The target was bL28, a protein of the large ribosomal subunit, and the binder was a nanobody. The site combined a helix carrying both charged and hydrophobic side chains with neighboring strands and loops.

Target sequence: MARRCELTGKGTQTGHLVSHSNHKTKTVFRPNLVNVTLQSDALGRSIRLRVSANALRTVDHRGGLDAFLVKAPAGELSPGALILKRDIEKKLAAN

Starting nanobody: QVQLQESGGGLVQPGGSLRLSCAASGSISGIDLVGWYRQAPGKQREPVAISLKGRMTTYAEPVKGRFTISRDNAQNKVYLQMNSLKPEDTAVYYCWLVPDRSDDESWGQGTQVTVSS

Residues are numbered sequentially along each chain, without an antibody numbering scheme. All structures and effects came from comparing computational predictions, and none was measured.

## Mutant 1: I50E and L52N

In the nanobody's CDR2, I50 grazed the target's N35 and V36, while L52 packed against its helix at L56 and D60. Together, the mutations were predicted to be deleterious. No reliable binding pose emerged, perhaps because polar side chains suited this partly hydrophobic surface poorly.

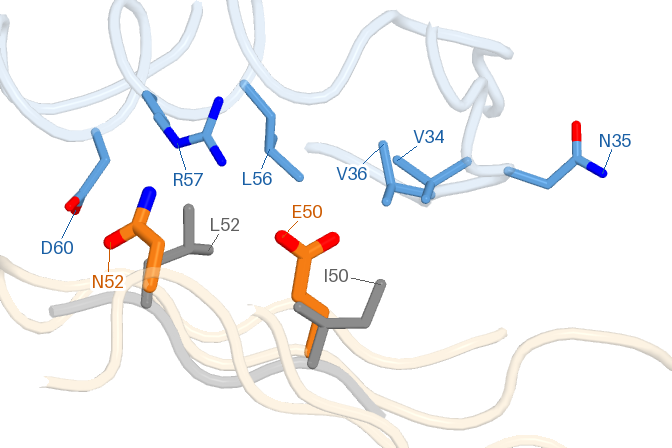
I50E and L52N overlaid on the parent's pose, with old side chains in gray, new ones in orange, and target residues including V36, L56 and D60 in blue. Each close-up shows one of several predicted models, with close polar atoms joined by dashes; some don't hold up in repeat predictions, and the text doesn't count them.

## Mutant 2: T58V and E105L

T58 in CDR2 rested on the target's V36 and hydrogen-bonded to its T37 backbone, and E105 in CDR3 lay against target N32. The prediction for this pair was deleterious, with no dependable pose. Both mutations removed polar groups, but their effects could not be separated.

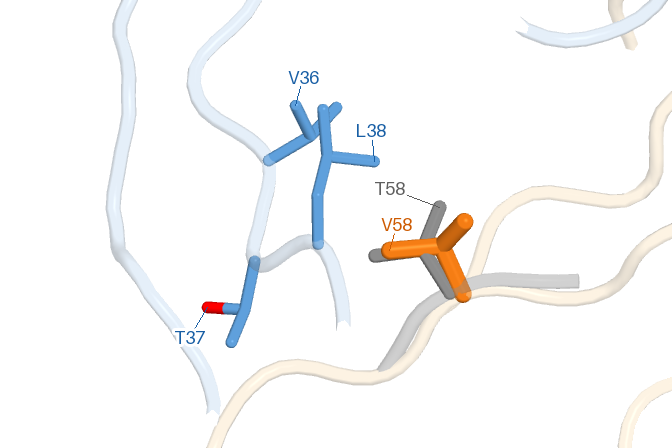
T58V overlaid on the parent's pose, beside target V36, T37 and L38.

## Mutant 3: E105D

This mutation shortened the side chain touching target N32 while keeping its charge. It was predicted to be deleterious, and the nanobody could not be placed with confidence. The contacts offered no explanation.

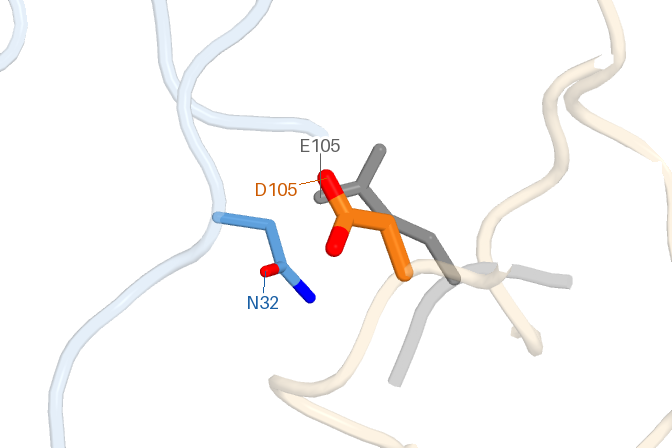
E105D beside target N32.

## Mutant 4: L52W

Tryptophan replaced the CDR2 leucine lying against target L56 and D60. A deleterious effect was predicted, and the pose became uncertain. The large ring may have been too bulky for the space beside the helix.

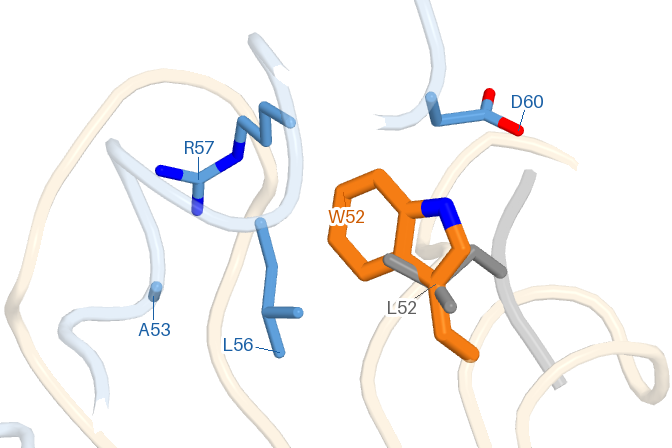
L52W with target A53, L56, R57 and D60.

## Mutant 5: P99E

P99 in CDR3 hydrogen-bonded through its backbone to target R57. Glutamate here was predicted to be strongly beneficial, and this mutant became the parent.

E99 itself hardly touched R57. Instead, the nanobody's D100 and D103 gained salt bridges to that arginine, while its T58 lost its packing and hydrogen bond with the target strand. Removing the rigid proline may have let the loop bring its existing acidic residues up to the positive charge.

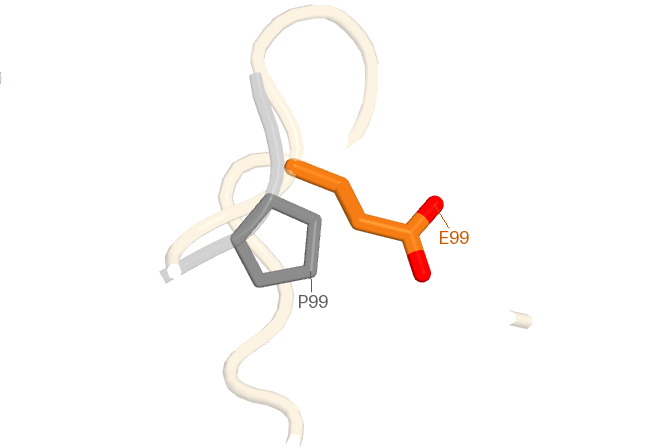
P99E, with no target residue close enough to be drawn.

## Mutant 6: D32Y

The nanobody's D32, in CDR1, packed against target R57 and formed a salt bridge with it. Swapping it for tyrosine was predicted to be strongly deleterious. No credible pose remained, probably because a neutral ring could not replace the charge pairing.

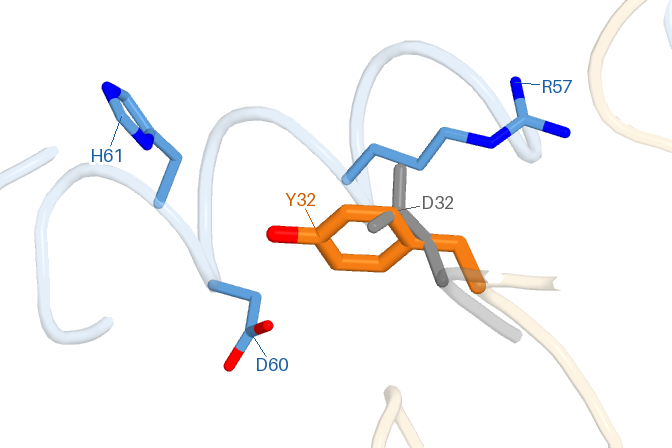
D32Y with target R57, D60 and H61.

## Mutant 7: G54W and T58I

In CDR2, G54 made a backbone hydrogen bond to target D60, and T58 now only brushed target V36, T37 and L38. The combination was predicted to be beneficial, and both mutations were carried forward.

W54 kept the backbone bond and added packing on target D60 and H61, while I58 settled against target V36, L38 and L56. The nanobody also gained hydrogen bonds from its K53 backbone to target D60 and from its D103 to the target N32 backbone, and its R55 reached target G63. Its M56 lost contact with target L56, and its K64 lost a bond to target S46. Better coverage of the helix and hydrophobic patch probably outweighed those losses, though neither mutation was tested alone.

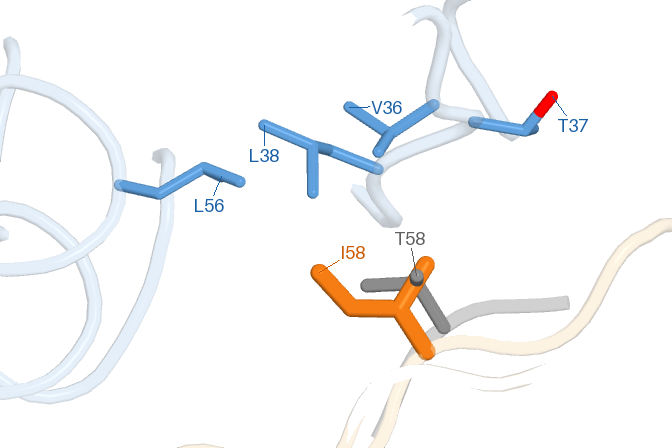
T58I with target V36, T37, L38 and L56.

## Mutant 8: D32K and K53R

The nanobody's D32 still paired with target R57, and its K53 backbone bonded to target D60. This double mutant came out as strongly deleterious in the prediction, with no trustworthy pose. Placing lysine opposite an arginine was the likelier cause, although K53R may have contributed.

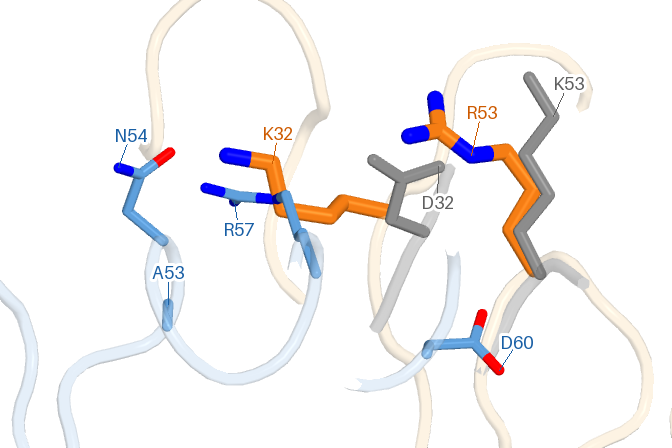
D32K and K53R overlaid on the parent's pose, near target A53, N54, R57 and D60.

## Mutant 9: D32R

Here arginine replaced the CDR1 aspartate that paired with target R57. The predicted effect was strongly deleterious, and the pose was again unresolved. Tyrosine, lysine and arginine all removed the negative charge and added bulk, suggesting that this position needed a small acid.

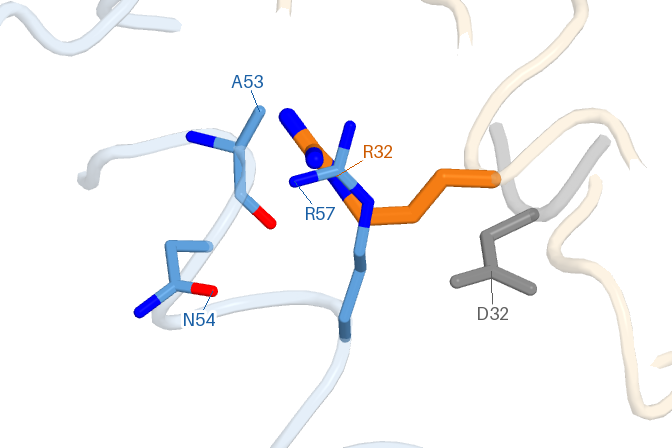
D32R overlaid on the parent's pose, near target A53, N54 and R57.

## Mutant 10: L33F and I58V

L33 in CDR1 packed on target A53 and R57, and I58 in CDR2 covered target V36, L38 and L56. Changing both was predicted to be strongly deleterious and left no convincing pose. Phenylalanine may have crowded the helix, valine may have underfilled the hydrophobic patch, or both.

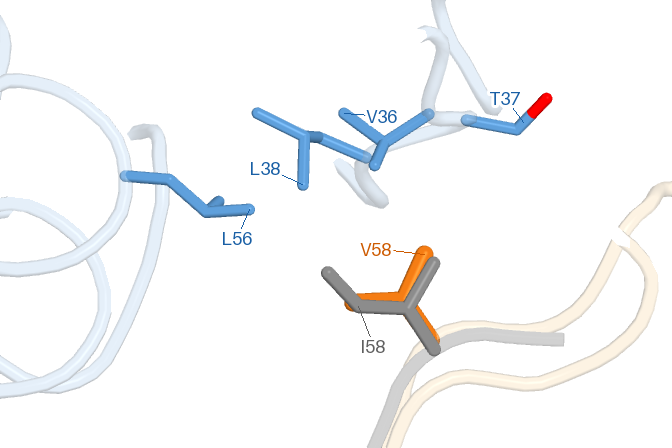
I58V with target V36, T37, L38 and L56.

## Mutant 11: L33I

The leucine against target A53 and R57 became its isomer, isoleucine. This was predicted to be neutral, and the parent was retained. I33 touched the same residues, although the nanobody's D103 lost its bond to the target N32 backbone. A similar aliphatic side chain apparently served about as well.

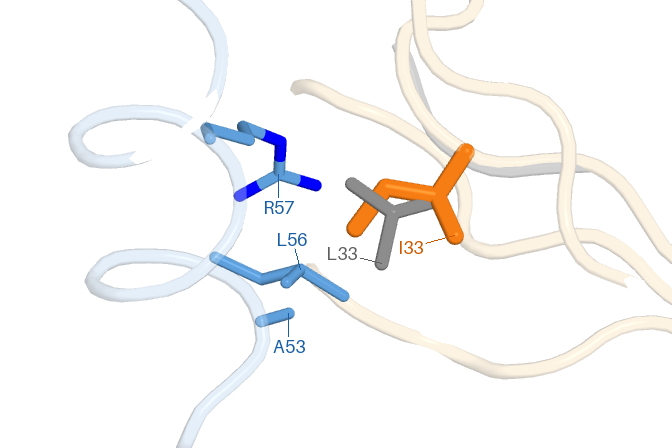
L33I with target A53, L56 and R57.

## Mutant 12: E105S

Serine replaced the CDR3 glutamate packed against target N32. The mutation was predicted to be beneficial and joined the parent.

S105 hydrogen-bonded to N32, while the nanobody's D103 gave up its bond to that residue's backbone. Given the earlier result with aspartate, shortening alone seemed insufficient. A small, uncharged hydroxyl was probably a better partner for the asparagine.

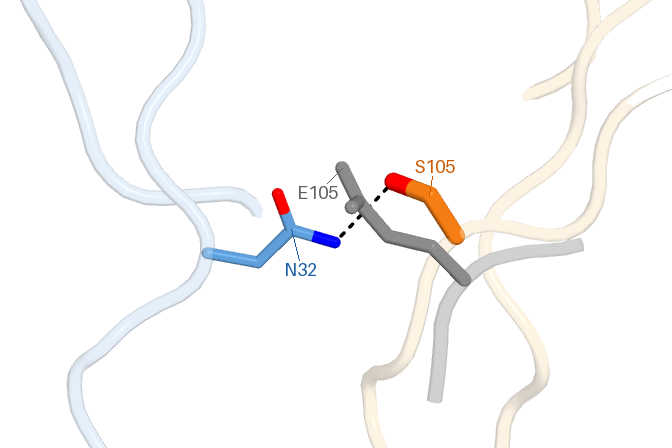
E105S beside target N32.

## Mutant 13: D103E

D103 in CDR3 formed a salt bridge with target R57 and used its own backbone to bond to target N32. Lengthening it to glutamate was predicted to be deleterious. E103 kept both interactions, so the contacts did not explain the decline.

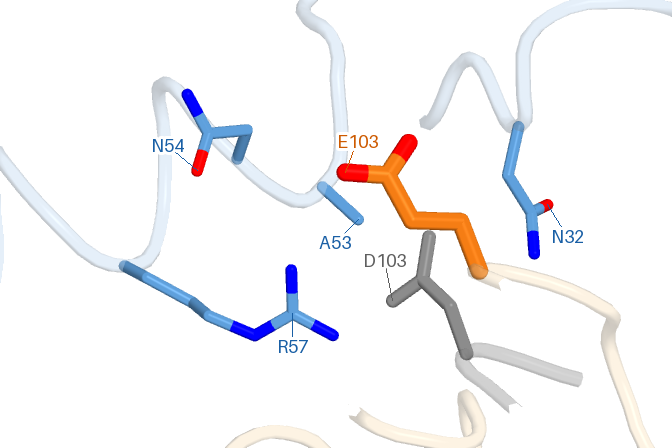
D103E with target N32, A53, N54 and R57.

## Mutant 14: I50L and L52F

In CDR2, I50 lightly touched target V34 and V36, and L52 sat against target L56 and D60. For these mutations together, the prediction was strongly deleterious.

Both new residues kept the same partners, but packing was lost elsewhere: nanobody L33 on target R57, nanobody I58 on target L56, and nanobody E61 on target T37. As with tryptophan earlier, a ring at position 52 may have pushed the surfaces apart, though I50L could share the blame.

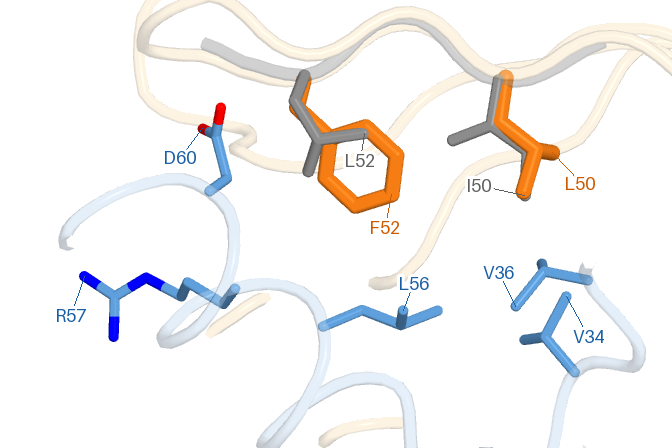
I50L and L52F with target V34, V36, L56, R57 and D60.

## Mutant 15: I50V and D103E

The nanobody's I50 skimmed target V34 and V36, while its D103 linked target N32 and R57. This pairing was predicted to be strongly deleterious.

V50 grazed only V34, E103 kept the salt bridge but lost the backbone bond, and the nanobody's E61 came away from target T37. Since D103E alone cost less, trimming I50 probably added to the damage.

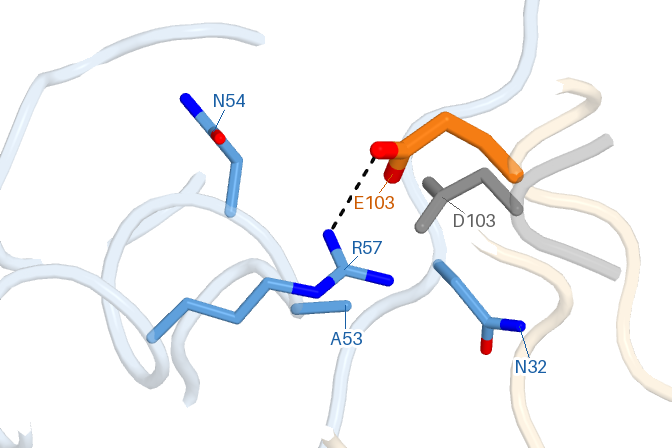
D103E with target N32, A53, N54 and R57.

## Mutant 16: L33Y

Tyrosine took the place of the CDR1 leucine on target A53 and R57. A strongly deleterious effect was predicted, with no reliable pose. Alongside the phenylalanine and isoleucine mutants, this suggested room for an aliphatic side chain but not an aromatic ring.

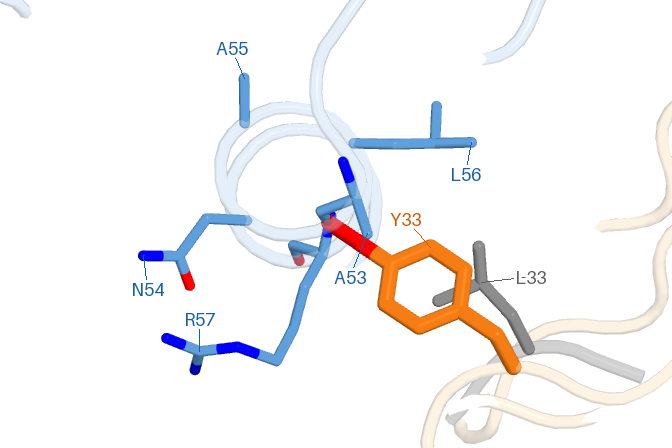
L33Y with target A53, N54, A55, L56 and R57.

## What the target wants

The best design was mutant 12, carrying G54W, T58I, P99E and E105S. It had a confidently modelled interface and was predicted to be far better than the start.

Final nanobody: QVQLQESGGGLVQPGGSLRLSCAASGSISGIDLVGWYRQAPGKQREPVAISLKWRMTIYAEPVKGRFTISRDNAQNKVYLQMNSLKPEDTAVYYCWLVEDRSDDSSWGQGTQVTVSS

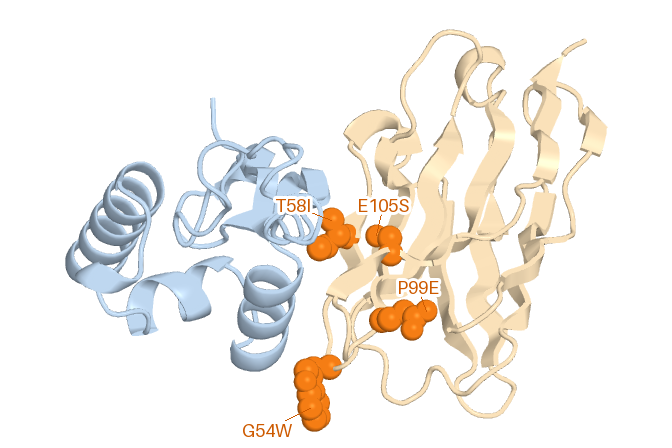
The final complex, with the target in pale blue, the nanobody in pale orange and the mutated side chains as orange spheres.

The predictions favored short acids around target R57, supplied by nanobody D32 and D103. They also favored glutamate over proline at nanobody position 99, apparently for its effect on the loop, and a small hydroxyl at 105 facing target N32.

In the models, the CDR2 backbone from 53 to 56 anchored target D60. Tryptophan at nanobody position 54, against target D60 and H61, was favored together with isoleucine at 58, on target V36, L38 and L56. Elsewhere the nanobody did best with medium aliphatic side chains: leucine or isoleucine at 33, isoleucine at 50 and leucine at 52, though position 50 was only changed in pairs.

The predictions argued against aromatic rings at nanobody positions 33 and 52, bulky or positive residues at 32, a longer acid at 103 and aspartate at 105.